# Editing a minibinder against a Hymenobacter STAS domain protein

The target is a STAS domain-containing protein from Hymenobacter, possibly one domain of a larger protein. Its binding site spans strands, loops and helices rich in leucine and arginine.

Target sequence: MTTVFHELLPDSYLIILAPGSDEHSEAALAHRLRCAERSGKPEVWVDCSMLEELSNEAARLLWDSHYQLQEQFARLVLVHVAEPVKKVLLAQHLGPTPRIVPTLLDAARQAPATLRAEARARLLVHH

Starting binder, with three helices and 65 residues: MSKSREEALKIAEILFMARELIANGSKSKSIKELYEDAKKELDELVKKYGISEEELQELYDEFFK

Structure prediction before any mutation:
Amino acid sequence: MTTVFHELLPDSYLIILAPGSDEHSEAALAHRLRCAERSGKPEVWVDCSMLEELSNEAARLLWDSHYQLQEQFARLVLVHVAEPVKKVLLAQHLGPTPRIVPTLLDAARQAPATLRAEARARLLVHH
Amino acid sequence: MSKSREEALKIAEILFMARELIANGSKSKSIKELYEDAKKELDELVKKYGISEEELQELYDEFFK
């Protein structure tokens, strides 16, 4: 089970996964991924750094979102994926995997230059 | 712009984004870690390429122009 948090960044939707409660479903994750898909953000980043395991349902939801985002010309990036979590993800994949990076800095560094330019513009507006 | 300045600018942009999110109320551990990682990387680039304080100020000024 997975507890889910999120942050809205200028050009990405950040989802943060934490070890779950006693819930028997991944409804919170499914909801958050749907919100991310509808956000219009070109990037969805999923921070897995707090997870040592991942349910088969959560893995399926992540793969479904990966495919949906590709159809929207957006991408899913997984961050800090421990080996047990990676094993569950890879056991279910049917095609090219989502991008996996070690850190959020790696995700941000690899983002298109347009994303960084828009982030700068948003910062200027808030000053 | 040299390669070292381009790389430093990219990392500085990320650092300033993370700093602004924190200043605007983010309490996320993920955003705090992004800030710390970007700061460390910028410091390493400064040392590796001998980037001066004047050059860093120029990057900051360019970012906010």

Every structure and effect here is computed, not measured. Each variant edits the binder and is compared with the working design, the best so far. Edits come in pairs, so neither alone can take credit or blame.

## 1. M17E and S26V

Q: Binder M17, in helix 1, contacts target L9 and P10, and loop residue S26 hydrogen-bonds to target E7. Do these edits affect binding?

A: They seem to: predicted binding weakens greatly, with no reliable placement. Charging a greasy contact and removing a hydrogen-bonding hydroxyl could both hurt.

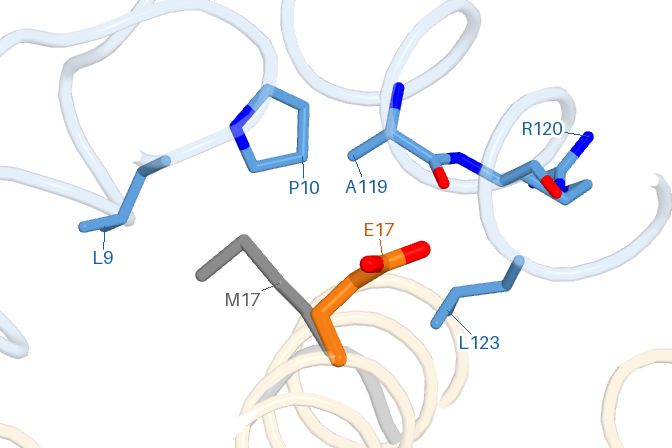
M17E overlaid on the earlier pose near target L9 and P10, with the old side chain gray, the new orange and target residues blue. The close-ups each come from a single predicted structure, whose polar contacts are dashed; only those that persist from model to model count as bonds in the text.

## 2. I14Y and F64I

Q: Binder I14 (helix 1) meets target L105 and A108, while F64 (helix 3) meets target L124 and H127. Would you expect these edits to help engagement?

A: No, they should hinder it severely. The binder shifts, and Y14 reaches target L9, P10, W45 and A108. Binder I64 and F63 lose their contacts. The tyrosine may be too bulky.

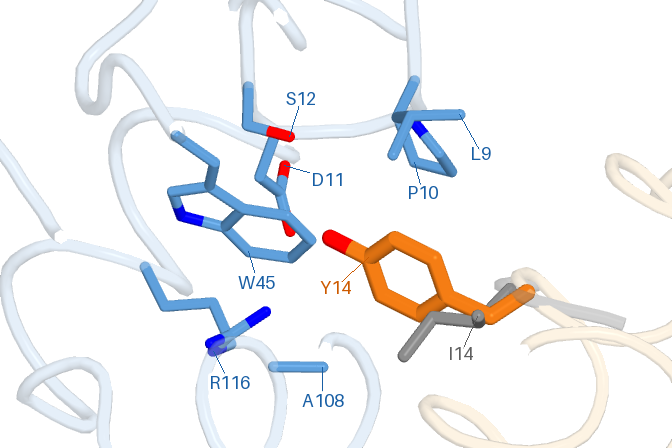
I14Y near target L9, P10, W45 and A108.

## 3. L9Y and S26Y

Q: Binder L9 (helix 1) grazes target R120, and S26 hydrogen-bonds to target E7. Do two tyrosines hold the target more firmly?

A: No, far less firmly in the prediction. Y9 meets target R120, L123 and L124, and Y26 hydrogen-bonds to target H6 and E7. But the binder moves, and its S28, S30 and I31 lose strand contacts, perhaps outweighing those gains.

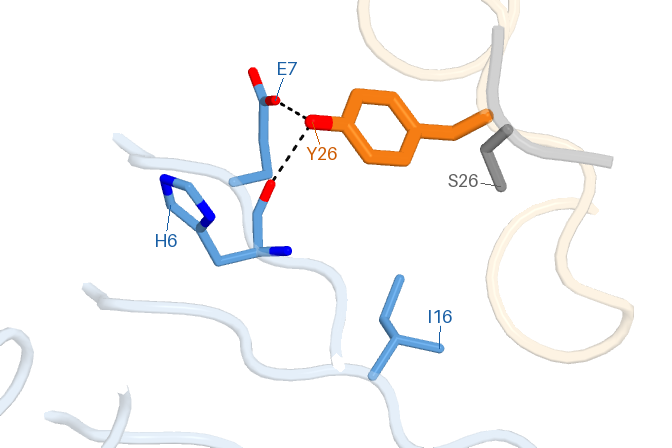
S26Y near target H6, E7 and I16.

## 4. E33R and Y60L

Q: Neither binder E33 (helix 2) nor Y60 (helix 3) consistently touches the target. Is binding better after these edits?

A: Better, yes, as modelled, and this becomes the working design. Neither new residue engages the target, so any effect is presumably indirect. The binder shifts: its K10 gains target R109 and its E13 gains target L115, while its F63 and F64 lose contacts.

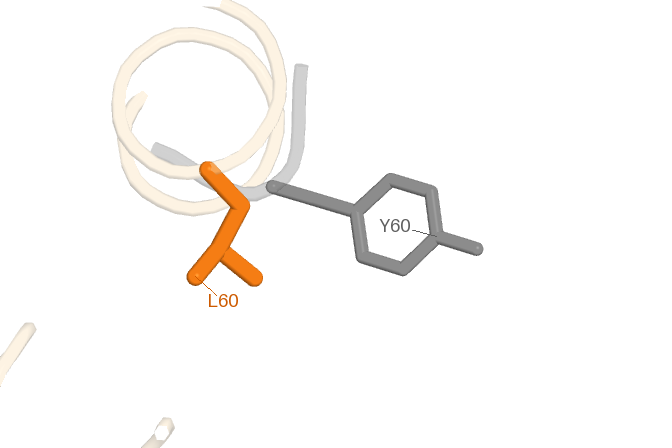
Y60L, with no target residue close enough to draw.

## 5. E13Y and I14F

Q: In helix 1, E13 touches target L115, and I14 touches target L105, A108 and R109. Do these edits make association less stable?

A: Yes, it is predicted to be less stable. Y13 hydrogen-bonds to target R116 in a shifted pose. F14 meets target W45 and A108 but leaves L105 and R109, again suggesting that a ring fits poorly here.

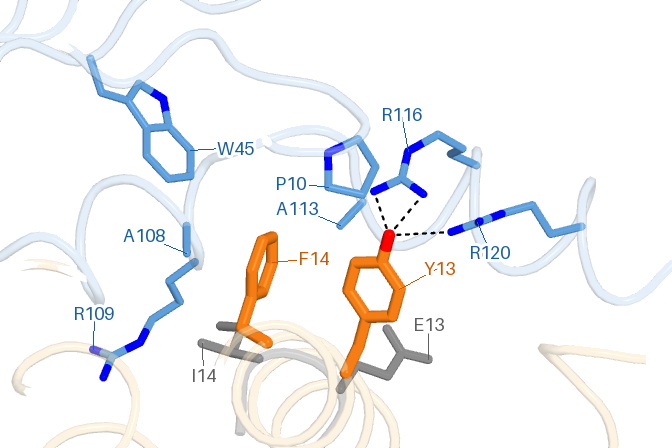
E13Y and I14F near target W45, A108 and R116.

## 6. L34I and A38M

Q: In helix 2, L34 rests against target L104 and L105, and A38 grazes target L105. Do these edits affect binding?

A: They seem to: computed binding weakens sharply, and the binder's position is uncertain. Isoleucine branches closer to the backbone and methionine needs more room, so either might spoil the fit.

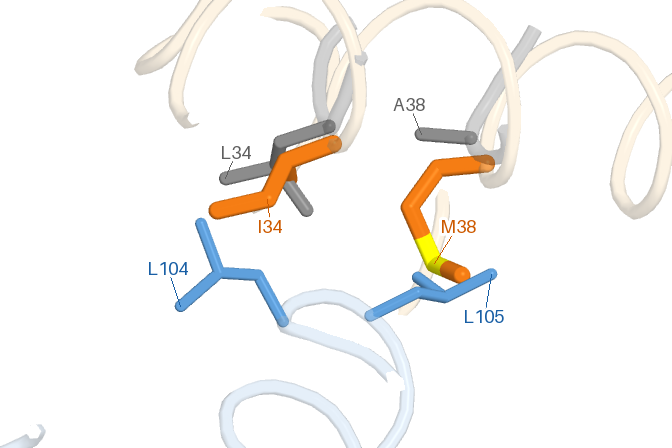
L34I and A38M overlaid on the earlier pose near target L104 and L105.

## 7. E13Q and F63E

Q: Binder E13 touches target L115, and F63 (helix 3) brushes target R120. Would you expect these edits to help engagement?

A: No, predicted engagement is about the same, and the working design stays. Q13 meets target R116, and E63 forms a salt bridge with target R120. Exposed charge pairs compete with water, which may limit the benefit.

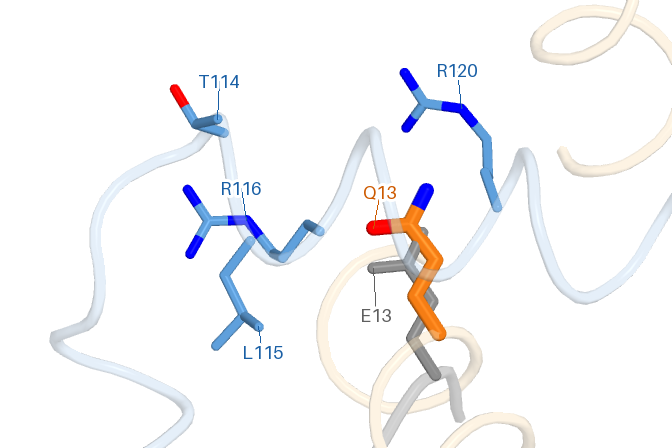
E13Q near target L115, R116 and R120.

## 8. L34R and K65R

Q: Binder L34 contacts target L104 and L105, while terminal K65 has no lasting contact. Do two arginines hold the target more firmly?

A: No, much less firmly by prediction, with no dependable pose. Arginine probably suits the leucine patch badly in both shape and charge.

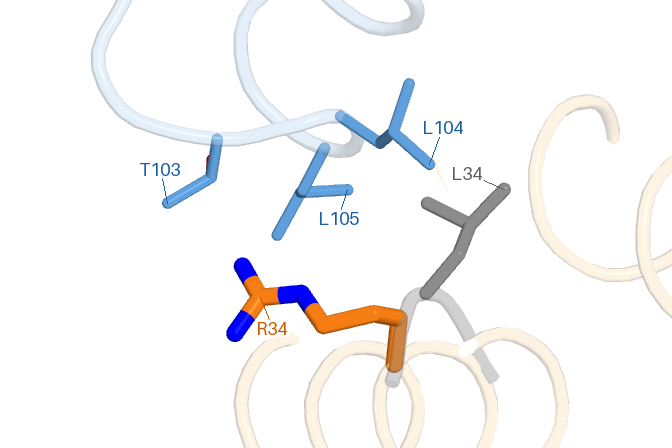
L34R overlaid on the earlier pose near target L104 and L105.

## 9. A38G and K65E

Q: Binder A38 lightly touches target L105, and K65 stays free of the target. Is binding better after these edits?

A: No, it is predicted to be worse. The contacts are essentially unchanged and do not explain this, though glycine may loosen helix 2.

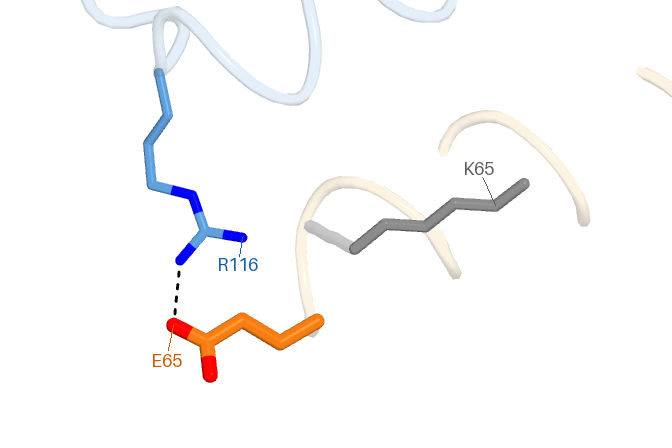
K65E near target R116.

## 10. Y49N and F63Y

Q: Binder Y49 (helix 2) has no regular target partner, and F63 skims target R120. Do these edits make association less stable?

A: No, modelled stability is about the same, and neither edit is kept. The binder shifts and Y63 meets target L115, while N49 stays unengaged. Neither original side chain seems essential.

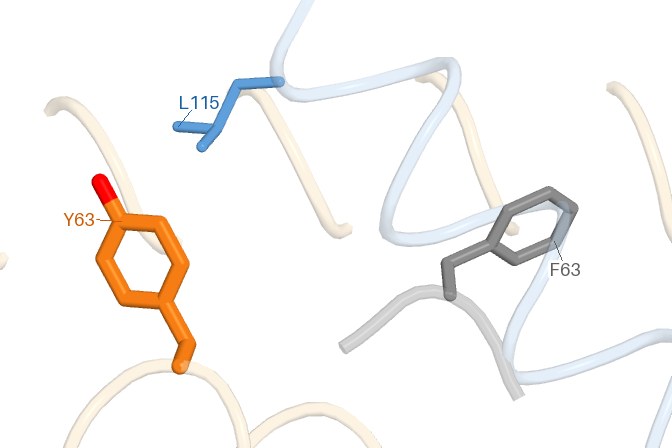
F63Y near target L115.

## 11. A38E and F63G

Q: Binder A38 and F63 lightly touch target L105 and R120, respectively. Do these edits affect binding?

A: They seem to: predicted binding drops steeply, without a trustworthy pose. Glutamate may crowd the leucine with a charged group, and glycine may fray helix 3.

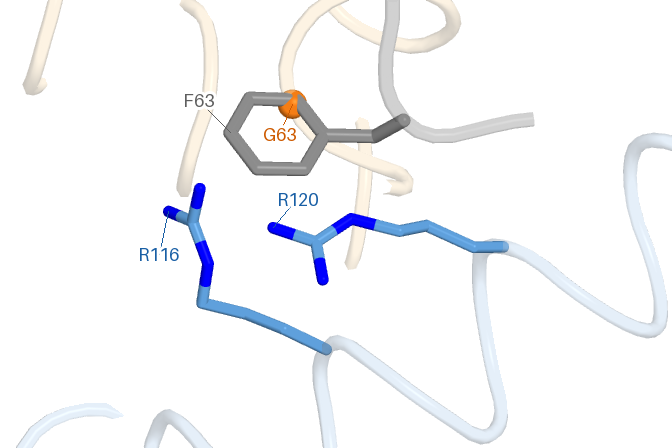
F63G near target R116 and R120.

## 12. K10Q and F63E

Q: Binder K10 (helix 1) lies against target R109, and F63 grazes target R120. Would you expect these edits to help engagement?

A: No, computed engagement seems unaffected, so neither is kept. Q10 hydrogen-bonds to the backbone of target R109. In the shifted pose, E63 has no partner and binder E13 loses target L115, so gains and losses may cancel.

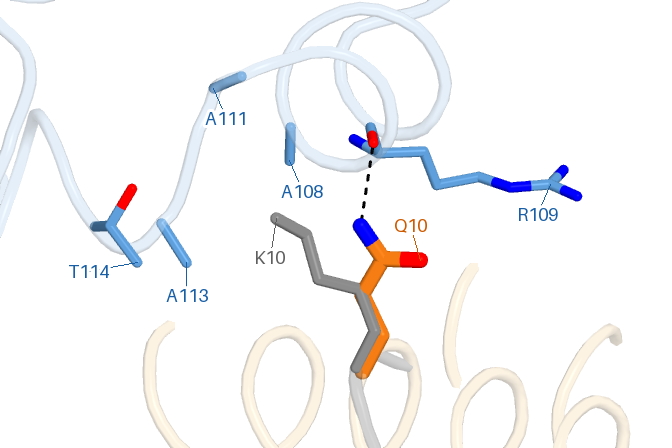
K10Q near target A108 and R109.

## 13. D37W and F63W

Q: Binder D37 (helix 2) contacts target L105, and F63 brushes target R120. Do two tryptophans hold the target more firmly?

A: No, the predicted hold is far weaker, and no convincing placement emerges. The large rings may not fit.

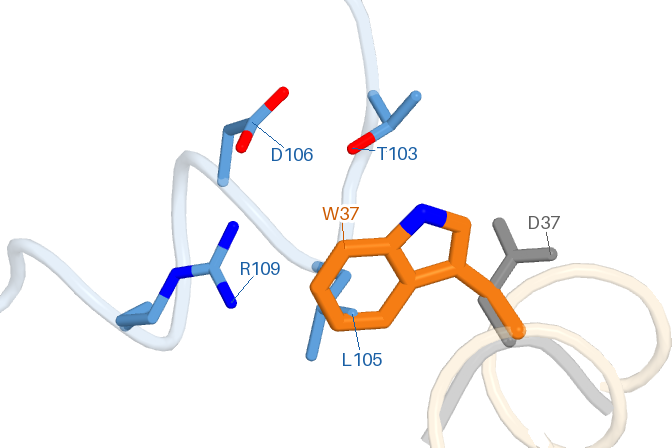
D37W overlaid on the earlier pose near target L105 and R109.

## 14. E13Y and S30M

Q: Binder E13 touches target L115, while S30 (helix 2) touches target I16 and hydrogen-bonds to target D47. Is binding better after these edits?

A: No, it is modelled as much worse. The binder moves, and Y13 meets target A113, T114 and A117. M30 touches target I16, D47 and M50 but cannot replace the hydroxyl's hydrogen bond, a likely cost.

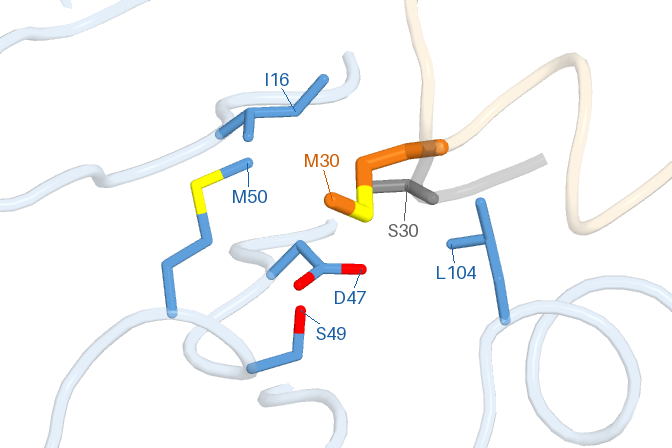
S30M near target I16, D47 and M50.

## 15. I11V and L21T

Q: In helix 1, I11 grazes target L105 and R109, and L21 contacts target L9. Do these edits make association less stable?

A: No, predicted association becomes more stable, and this is the new working design. V11 settles against target R109, and T21 keeps target L9. As the pose shifts, binder I31 gains target L9 and binder E41 gains target R109, though binder E13 loses target L115. Smaller side chains may allow closer seating.

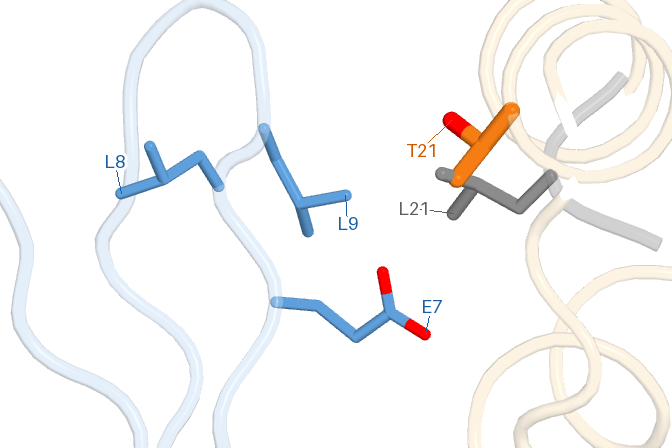
L21T near target E7, L8 and L9.

## 16. M17K and E20L

Q: In helix 1, M17 covers target L9 and P10, and E20 touches target L123. Do these edits affect binding?

A: They seem to: predicted binding weakens greatly. K17 keeps target P10 and forms a salt bridge with target D11, but both it and binder T21 lose target L9. L20 disengages. As with M17E, charge seems a poor substitute for nonpolar contact.

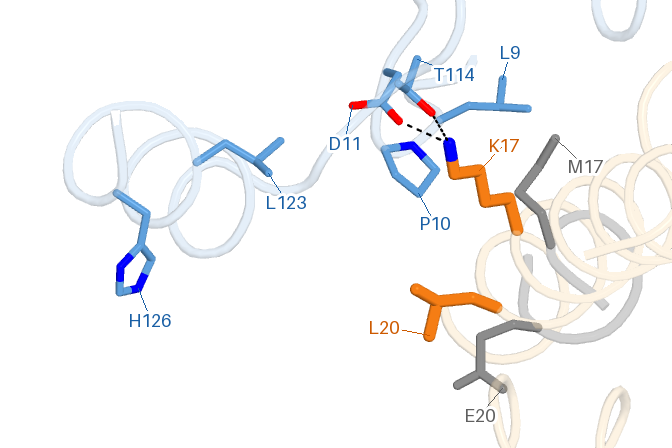
M17K and E20L near target L9, P10, D11 and L123.

## 17. E7H and I14S

Q: Binder E7 (helix 1) brushes target R109, and I14 contacts target L105, A108 and R109. Would you expect these edits to help engagement?

A: No, they should hinder it badly. H7 hydrogen-bonds to target R109, but binder V11 and E41 lose their packing there. S14 only skims target L105 and A108, and is probably too small and polar.

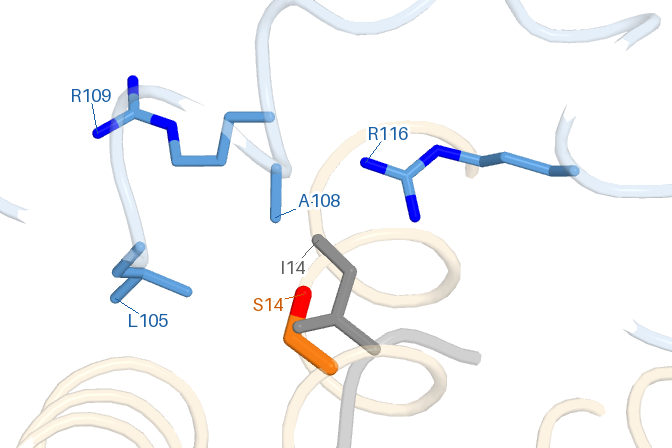
I14S near target L105, A108 and R109.

## 18. I31F and E62Q

Q: Binder I31 (helix 2) contacts target E7, L9 and L14, and E62 (helix 3) makes a backbone hydrogen bond with target R120. Do these edits leave the target bound more firmly?

A: No, far less firmly in the model. F31 keeps the same partners, and Q62 trades the hydrogen bond for contact with target L123. That trade or crowding by the ring could be responsible, but the contacts do not settle it.

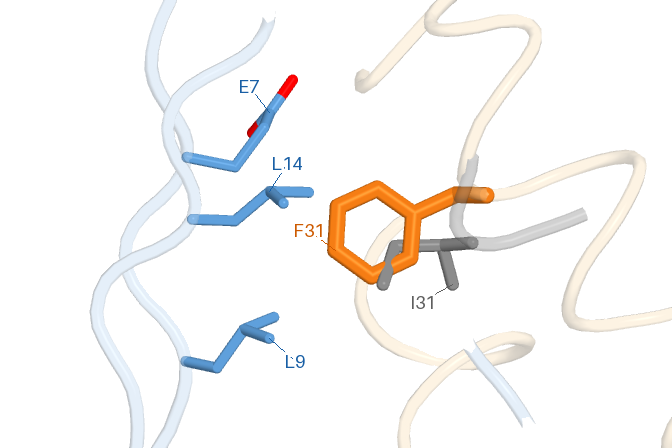
I31F near target E7, L9 and L14.

## What this target wants

The best design carries I11V, L21T, E33R and Y60L. It is predicted to bind better than the start, with a confidently modelled interface.

Final sequence: MSKSREEALKVAEILFMARETIANGSKSKSIKRLYEDAKKELDELVKKYGISEEELQELLDEFFK

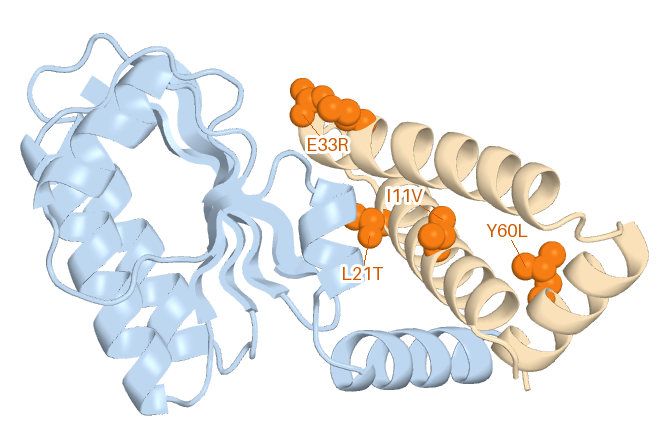
The final complex, with the target pale blue, the binder pale orange and changed side chains as orange spheres.

The predictions favor medium-sized nonpolar side chains at the center: binder I14 against target L105 and A108, M17 against target L9 and P10, I31 against target L9 and L14, and L34 against target L104 and L105. Nearby, they favor compact binder residues V11, T21 and A38.

Around this center, the favored design has binder S26 and S30 hydrogen-bonding to target E7 and D47, and binder E13 and E41 pairing with target R116 and R109. Binder positions 10 and 63 appear more forgiving.

With the caution that all edits were paired, the predictions argue against rings at binder positions 13, 14 and 31, serine at 14, charge at 17 or 34, bulk at 37, and replacing S26, S30 or A38. They do not reward new contacts that come at the expense of the central fit.